# Editing an antibody Fv against an archaeal ArsR family regulator

The binder covered a strongly basic surface of an ArsR family transcriptional regulator from a Nitrososphaeria archaeon, made of helical faces and adjoining loops. All structures and binding outcomes described here came from computation, not measurement.

Target sequence: MLENELIDRVADVLGALGNRTRLRIIKLIAETDRPLHIKALSRALKVRYSAIYRHVATLRKAGIVTVHEVGRSRVVALRHQKELDDLLKIATQFTK

Starting Fv: VH: EVKLEESGGGLVQPGGSMKLSCAASGFTFGSYQMDWVRQSPEKGLEWVAEIDDKSDNYAIHYAESVKGRFTVSRDDSKSSVYLQMNSLRAEDTGIYYCSGDTFDYWGQGTLVTVSA VL: QVVLTQSPGIMSASPGEKVTITCSASSSVDFMYWFQQKPGTSPKLWIYSTSKLASGVPARFRGSGSGTSYSLTISRMEAEDAATYYCQQYDDDLYTFGGGTKLEIK

Structure prediction before any mutation:
Amino acid sequence: MLENELIDRVADVLGALGNRTRLRIIKLIAETDRPLHIKALSRALKVRYSAIYRHVATLRKAGIVTVHEVGRSRVVALRHQKELDDLLKIATQFTK
Amino acid sequence: EVKLEESGGGLVQPGGSMKLSCAASGFTFGSYQMDWVRQSPEKGLEWVAEIDDKSDNYAIHYAESVKGRFTVSRDDSKSSVYLQMNSLRAEDTGIYYCSGDTFDYWGQGTLVTVSA
Amino acid sequence: QVVLTQSPGIMSASPGEKVTITCSASSSVDFMYWFQQKPGTSPKLWIYSTSKLASGVPARFRGSGSGTSYSLTISRMEAEDAATYYCQQYDDDLYTFGGGTKLEIK
């Protein structure tokens, strides 16, 4: 049961997940089992660096990823991987 | 099934213009980046242009060799992408493919011949 | 921009032979992609993210490499594997393709 005071925050989380590129970012980080540089995400997904940067910013604002600066690079990690995996697994039931 | 069908190719003289179309079906077109790739015996496969989806504000990028001469556009309501080619040169001759989802899906191609 | 150089440009292999096609990048890249194209058809994604097989690709295919050196290997050549293979990468907002390797059956 979704509480009224959580509707806006849950909508932000689900909205951040409601994008093909952002789901592929999550999947790639999860599959690599380590934080990845934004440039590496850009190369792997064949999506321009500036677009990856904006998608990562959206995911960070929603609390889905964390971003760390290592030298001149930004490294992206999943924040709640188990919970996210469970949520996405449930979402696949709606595709059947 | 995903289908991409290019059309509009043919014979054109140097300096001429031509518009290619690509009709898509079998997927949520508005959620995909779309690309044009051309192929010739001399240069092999060559990326030409991309147009991103709405979530990237339909951002457009061109290969340097076509910048200023070619214009890519899309109409999500018609599930279609277009390539307007102006000031055509002999080196623009080739088979033009429409491609989706960063080259996961390809159409059959349409032949453009630029010859005097 | 990153230039991809494929070697050899053309080769022949007998059924059952091991085949290796190479792709050399002018500077280091993180991932390599491979496409198969048969005459009269469009390219098909064959290997993605260096080593992962696209859907429907036979298990005899293998992709490998890192940095500036990448390869596509067929453990045992089959007649249906005769095609042109292209490598492809994405760096600095540019897609570049190799020149292709035409693989023929003997």
């Amino acid at each position: 049961m979704l509480e009224n005071e959580l509707i806006d925050r849950v909508a932000d989380v689900l909205g951040a997940l409601g994008n093909r590129t952002r789901l592929r970012i999550i999947k790639l980080i999860a599959e690599t089992d380590r934080p990845l540089h934004i440039k590496a995400l850009s190369r792997a997904l064949k999506v321009r660096y500036s677009a990856i940067y904006r998608h990562v910013a959206t995911l960070r604002k929603a609390g889905i990823v964390t971003v760390h600066e290592v030298g001149r690079s930004r490294v992206v990690a999943l924040r709640h991987q188990k919970e996210l995996d469970d949520l996405l697994k449930i979402a696949t039931q709606f595709t059947k | 099934e995903v289908k991409l069908e290019e059309s509009g190719g043919g014979l054109v003289q140097p300096g001429g213009s031509m518009k290619l179309s690509c009709a898509a079906s079998g997927f949520t077109f508005g959620s995909y980046q779309m690309d044009w790739v051309r192929q010739s015996p001399e240069k092999g496969l060559e990326w030409v242009a991309e147009i991103d989806d709405k979530s990237d504000n339909y951002a457009i990028h061109y290969a340097e060799s076509v910048k200023g001469r070619f214009t890519v556009s899309r109409d999500d309501s018609k599930s279609s992408v277009y390539l307007q080619m102006n000031s055509l040169r002999a080196e623009d001759t080739g088979i033009y493919y429409c491609s989706g989802d960063t080259f996961d899906y390809w159409g059959q191609g349409t032949l453009v011949t630029v010859s005097a | 921009q990153v230039v991809l150089t494929q070697s050899p440009g053309i080769m022949s292999a007998s059924p059952g032979e091991k085949v290796t096609i190479t792709c050399s990048a002018s500077s280091s890249v993180d991932f390599m992609y491979w496409f198969q194209q048969k005459p009269g058809t469009s390219p098909k994604l064959w290997i993605y993210s260096t080593s992962k097989l696209a859907s429907g690709v036979p298990a005899r295919f293998r992709g490998s490499g890192s940095g500036t050196s990448y390869s596509l290997t067929i453990s045992r050549m089959e007649a249906e594997d005769a095609a042109t293979y292209y490598c492809q990468q994405y760096d600095d907002d540019l897609y570049t393709f190799g020149g292709g390797t035409k693989l023929e059956i003997k």

Numbering is sequential along each chain, and binder residues are marked VH or VL. At the start, VH CDR-H1 and CDR-H2 met target N19, R20 and R54, while CDR-H3 reached R24 and K46. VL lay mainly along the target stretch from K39 to R48, and VH E50 and H61 also held R48. Each round edited the best design so far, the current lead.

## Round 1: VH S55D

VH S55D was predicted to be beneficial and entered the lead. Serine and aspartate alike hydrogen-bonded to target N19 from CDR-H2, so the contacts did not explain the gain. A negative charge may simply have suited the basic surroundings.

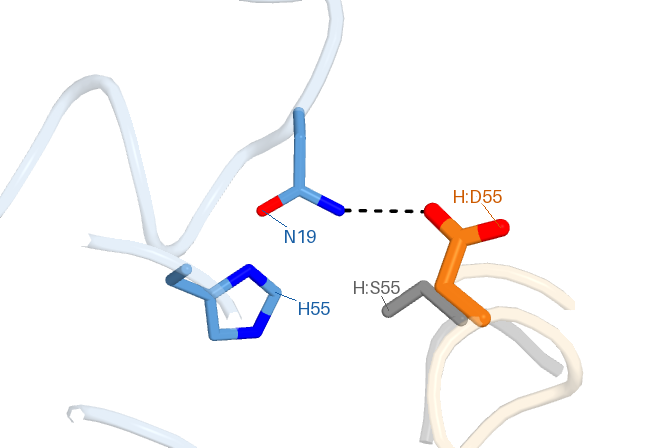
VH S55D beside target N19 and H55, with the old side chain gray, the new one orange and target residues blue. In every panel, a dashed line is a polar contact in that particular model; the description keeps to bonds found in a majority of the models.

## Round 2: VH Y32W + VL F31L

With VH Y32W + VL F31L, the modelled interaction got weaker, and the pair was dropped. VH Y32 in CDR-H1 had rested against target R20, and VL F31 in CDR-L1 against R43 and A44. The variant could not be placed reliably, so neither the enlarged ring nor the lost one could be singled out.

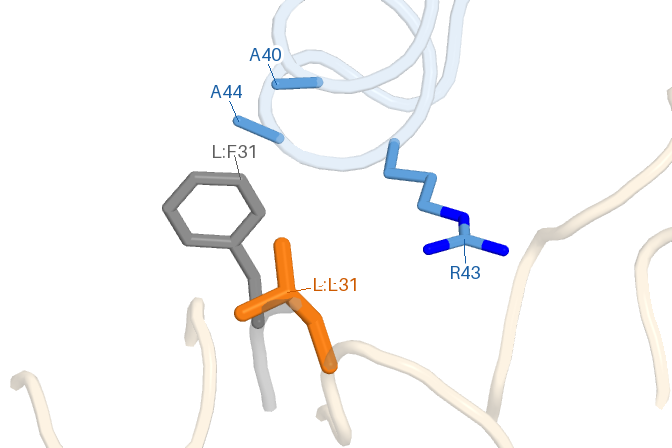
VL F31L with target A40, R43 and A44.

## Round 3: VH D56N + N57W

VH D56N + N57W was expected to help, and both edits were kept. In CDR-H2, position 56 exchanged a salt bridge with target R54 for hydrogen bonds to T21 and H55. VH N57 had lacked a consistent partner, whereas tryptophan lay against target A51, R54 and H55.

VH D55 also engaged target N19 and R20 more closely. The improved fit of this loop apparently outweighed losses elsewhere: VH Y32 left target R20, VH D101 left R24, and VL Y33 lost its bond to the A44 backbone.

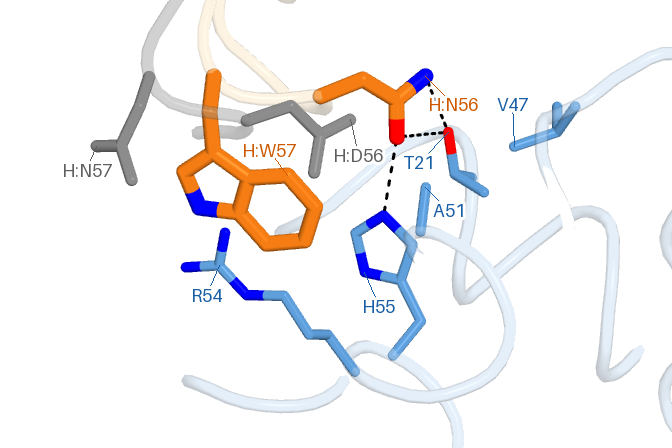
VH D56N + N57W with target T21, V47, A51, R54 and H55.

## Round 4: VH S31G + VL D93Y

VH S31G + VL D93Y made the design far less likely to bind, by the model, and was discarded. VH S31 had touched target R20. VL D93, in CDR-L3, had lain against target R48, bonding to it through its own backbone and also to the backbone of Y49. No dependable structure emerged to show which edit mattered.

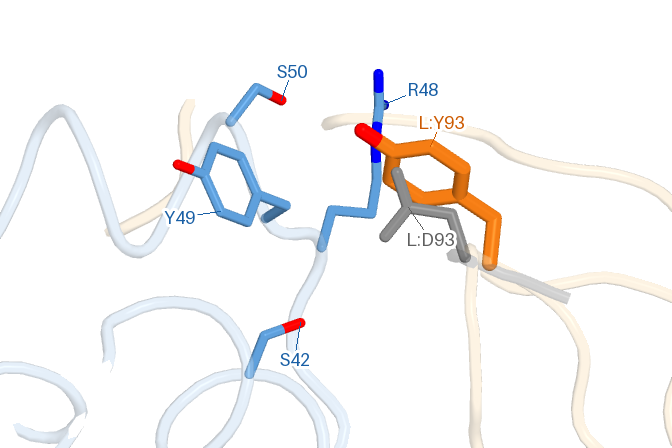
VL D93Y with target S42, R48, Y49 and S50.

## Round 5: VH D101S

The modelled interaction grew stronger with VH D101S, which was carried forward. This CDR-H3 aspartate had already lost its salt bridge to target R24, and serine found no lasting partner either. Removing an unpaired charge may have helped, but the contacts offered no explanation.

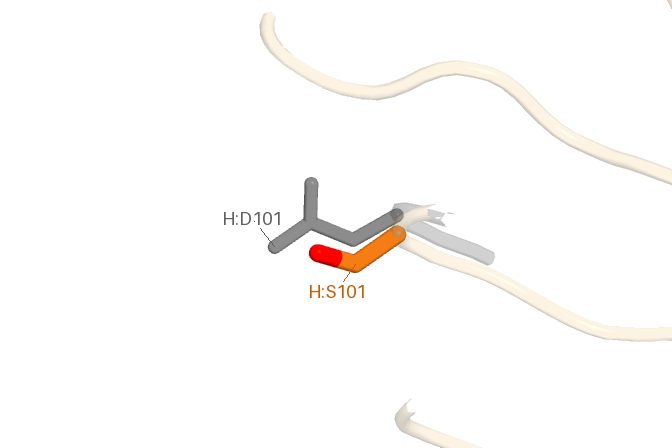
VH D101S, with no target residue near enough to be drawn.

## Round 6: VL F31M + D93Q

VL F31M + D93Q was predicted to be strongly deleterious and was set aside. Methionine did not reproduce the phenylalanine's packing against target R43 and A44. Glutamine kept the backbone bond to R48, but lost the packing and salt bridge that aspartate made there in this lead, along with the bond to Y49. VL Y90 also left target V47, and VH D53 left R20. Either edit could have driven the decline.

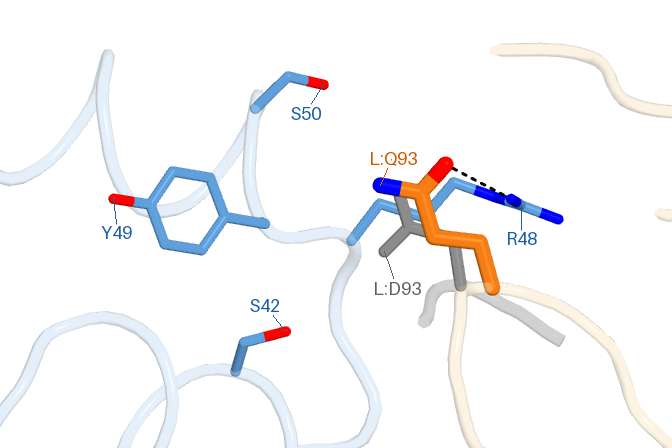
VL D93Q with target S42, R48, Y49 and S50.

## Round 7: VL Y33K + D91S

VL Y33K + D91S was expected to hurt badly, so the current lead stood. VL Y33 had supported target K46, and VL D91 had formed salt bridges with K39 and R43. The variant's position on the target was uncertain. Placing a lysine near a lysine while removing an acid plausibly worked against this positive surface.

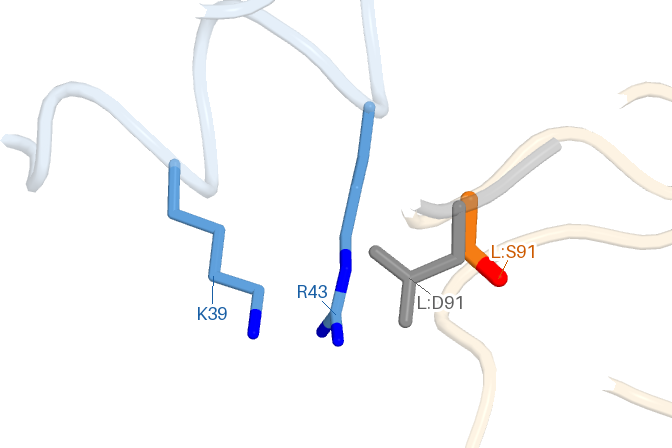
VL D91S with target K39 and R43.

## Round 8: VL Y33F + D91Y

Binding became less likely, by the model, with VL Y33F + D91Y, and neither edit was retained. Phenylalanine still lay against target K46. Tyrosine at VL 91 touched and hydrogen-bonded to R43, but could not replace the salt bridges to K39 and R43. Those from VL D92 to target K39 and VH D53 to target R20 also disappeared. Lost charge pairing seemed the likelier cause, although the edits were not separated.

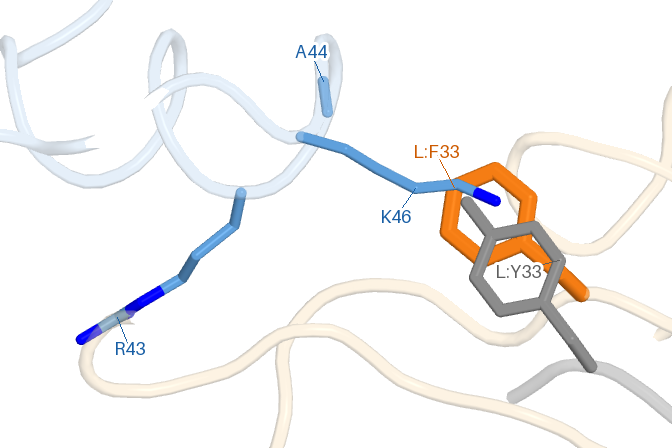
VL Y33F with target R43, A44 and K46.

## Round 9: VH D53S + K54E

VH D53S + K54E was predicted to be beneficial and joined the lead. VH 53 gave up a salt bridge to target R20, and VH 54 had no regular contact before or after. Their neighbour VH D55, however, gained hydrogen bonds to target N19 and H55. CDR-H2 may have settled more favorably, or benefited from its more negative net charge.

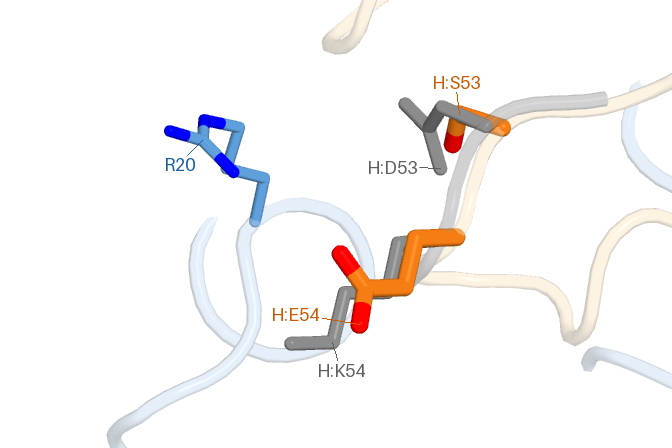
VH D53S + K54E near target R20.

## Round 10: VH T28N + VL Y90Q

VH T28N + VL Y90Q weakened the modelled interaction and was not adopted. Neither residue at VH 28 held the target consistently. VL Y90, in CDR-L3, had lain across target K46 and V47 and bonded to the R48 backbone, and glutamine kept none of this. VH T102 also lost its hydrogen bonds to target K46, and VL F31 left A44, which pointed toward the missing tyrosine as the cause.

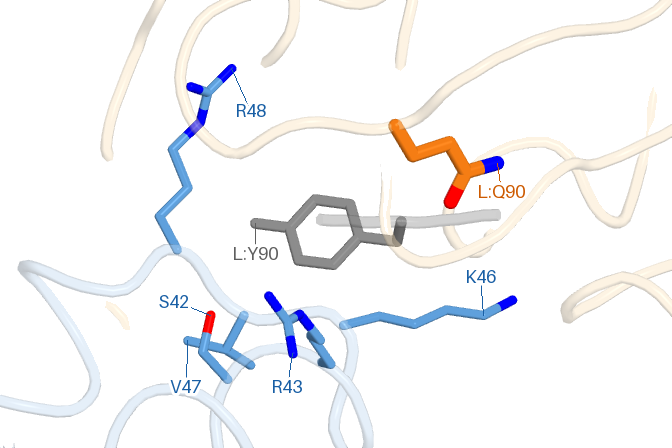
VL Y90Q with target S42, R43, K46, V47 and R48.

## Round 11: VH T28N + S31G

With VH T28N + S31G, the design was more likely to bind, by the model, and became the current lead. VH S31 had touched and hydrogen-bonded to target R20, whereas the new glycine and asparagine only grazed it. The contacts did not account for the gain. Since both edits had appeared in unfavorable pairs, suspicion shifted to their earlier VL partners.

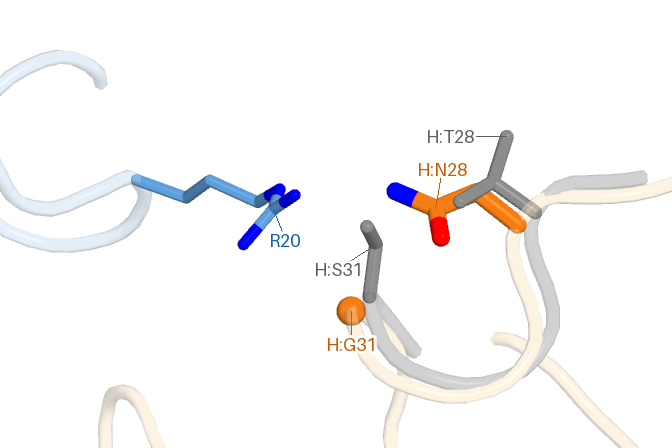
VH T28N + S31G near target R20.

## Round 12: VL D93Y

On its own, VL D93Y was predicted to be strongly deleterious and was rejected. Tyrosine still touched target R48, but the hydrogen bonds to R48 and the Y49 backbone were gone. A bulky neutral ring seemed poorly suited to a site beside an arginine and an accessible backbone. This edit could have accounted for the decline in round 4.

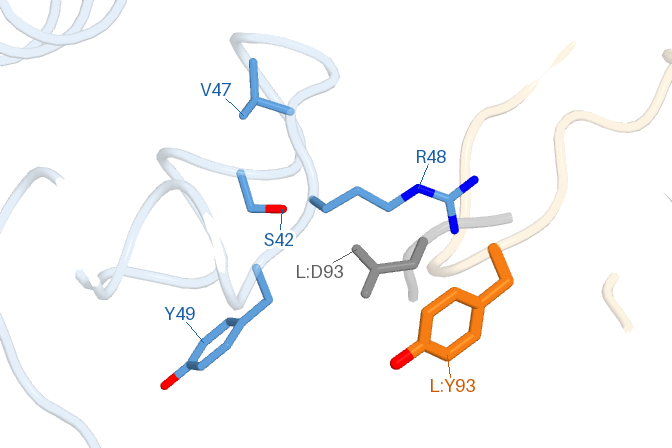
VL D93Y with target S42, V47, R48 and Y49.

## Round 13: VL Y90Q

The modelled interaction became much weaker with VL Y90Q alone, leaving the lead unchanged. Glutamine again failed to hold target K46, V47 and R48. VH T102 lost its backbone bond to target K46, VL Y33 left that lysine, and VL F31 left A44. The tyrosine ring therefore appeared to seat the target loop for several surrounding binder residues.

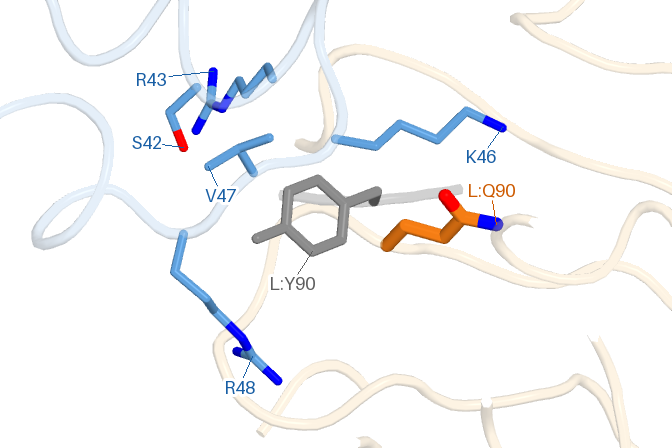
VL Y90Q with target S42, R43, K46, V47 and R48.

## Round 14: VL D93Q

VL D93Q was expected to hurt and was not kept. Glutamine touched and hydrogen-bonded to target R48, but the bond from its own backbone and the link to Y49 were absent. The penalty was milder than for tyrosine, suggesting that a polar amide was a partial substitute for the short, charged aspartate.

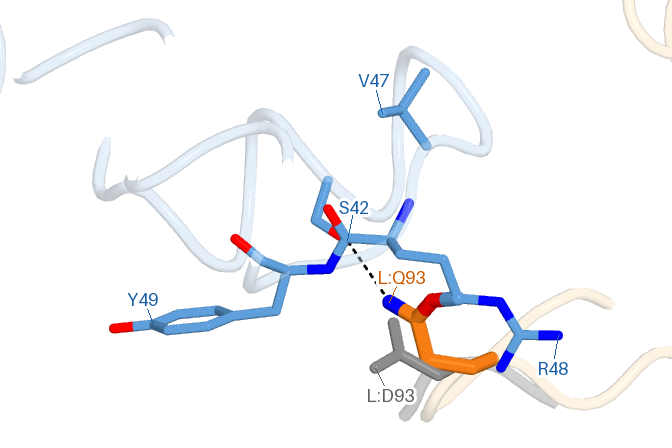
VL D93Q with target S42, V47, R48 and Y49.

## Round 15: VH W57D

VH W57D left the design less likely to bind, by the model, so tryptophan stayed. Aspartate formed a salt bridge with target R54 but surrendered the packing across A51, R54 and H55. On this helical patch, broad aromatic cover seemed worth more than a complementary charge.

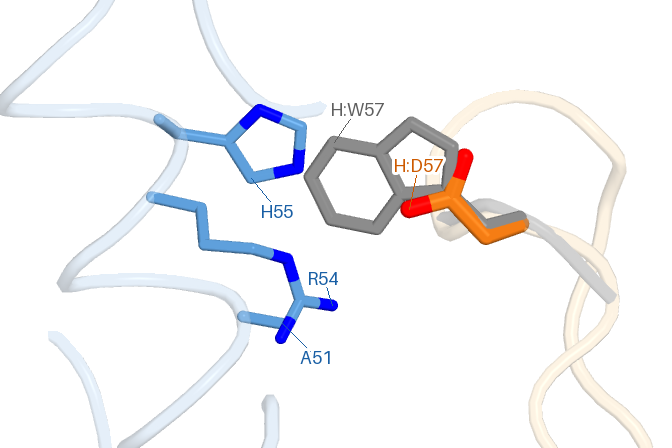
VH W57D with target A51, R54 and H55.

## Round 16: VH T102A + VL D93Y

A large weakening of the modelled interaction followed VH T102A + VL D93Y, and the pair was discarded. In CDR-H3, alanine kept its packing and backbone bond to target K46 but lost the threonine's side-chain bond. VL Y93 retained those same kinds of contact with target R48, yet again missed Y49. New contacts from VL Q88 to target K46 and VL Y90 to target R43 did not compensate. Because VL D93Y was so unfavorable alone, the alanine's effect remained unresolved.

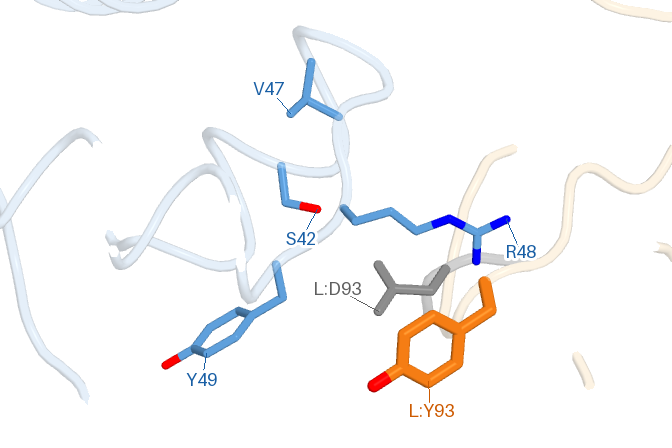
VL D93Y with target S42, V47, R48 and Y49.

## Round 17: VH T102Y

VH T102Y was predicted to be deleterious, and threonine was retained. Tyrosine spread over target R24, K46 and V47, but lost the backbone and side-chain hydrogen bonds to K46. Although VL Q88 and Y95 gained bonds to that lysine, the site appeared to prefer a small polar residue at VH 102.

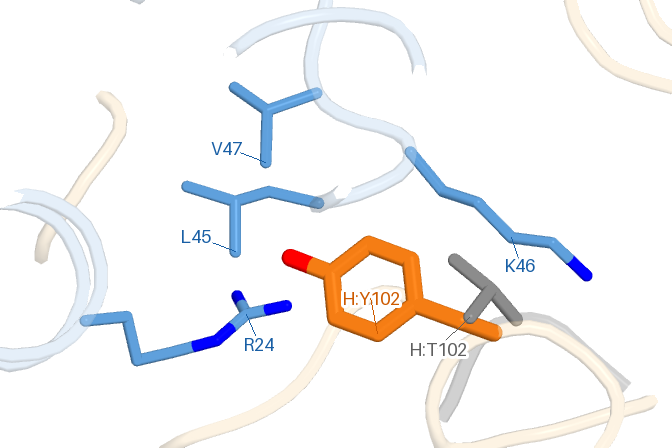
VH T102Y with target R24, L45, K46 and V47.

## The resulting design

The best design was the lead from round 11, carrying VH T28N + S31G + D53S + K54E + S55D + D56N + N57W + D101S and an unchanged VL. It was far more likely to bind than the starting Fv, by the model, and its interface was predicted with confidence.

Final Fv: VH: EVKLEESGGGLVQPGGSMKLSCAASGFNFGGYQMDWVRQSPEKGLEWVAEIDSEDNWYAIHYAESVKGRFTVSRDDSKSSVYLQMNSLRAEDTGIYYCSGSTFDYWGQGTLVTVSA VL: QVVLTQSPGIMSASPGEKVTITCSASSSVDFMYWFQQKPGTSPKLWIYSTSKLASGVPARFRGSGSGTSYSLTISRMEAEDAATYYCQQYDDDLYTFGGGTKLEIK

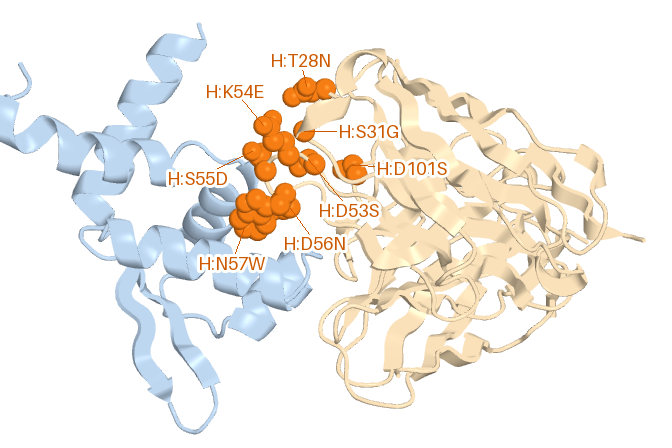
The final complex, with the target pale blue, the binder pale orange and side chains that differ from the start as orange spheres.

## What the target wants from a binder

Around the target's K46–R48 loop, the predictions favored tyrosine at VL 90, aspartate at VL 93 and threonine at VH 102, each supported by single edits. VH E50 and H61 also held target R48 but were never varied. Paired edits gave more tentative support to aromatic rings at VL 31 and 33 and to an acid at VL 91, which faced target R43 alongside VL D30.

In CDR-H2, the predictions favored aspartate at VH 55 beside target N19 and R20, and tryptophan at VH 57 across A51, R54 and H55. Asparagine at VH 56 bonded to target T21 and H55, though its own contribution was not isolated.

The predictions argued against removing the VL 90 ring, neutralizing the VL 91 or 93 acids, and placing bulky rings at VL 93 or VH 102. Despite the basic surface, they did not reward acids everywhere: serine was preferred to an unpaired aspartate at VH 101, and aromatic packing to a salt bridge at VH 57.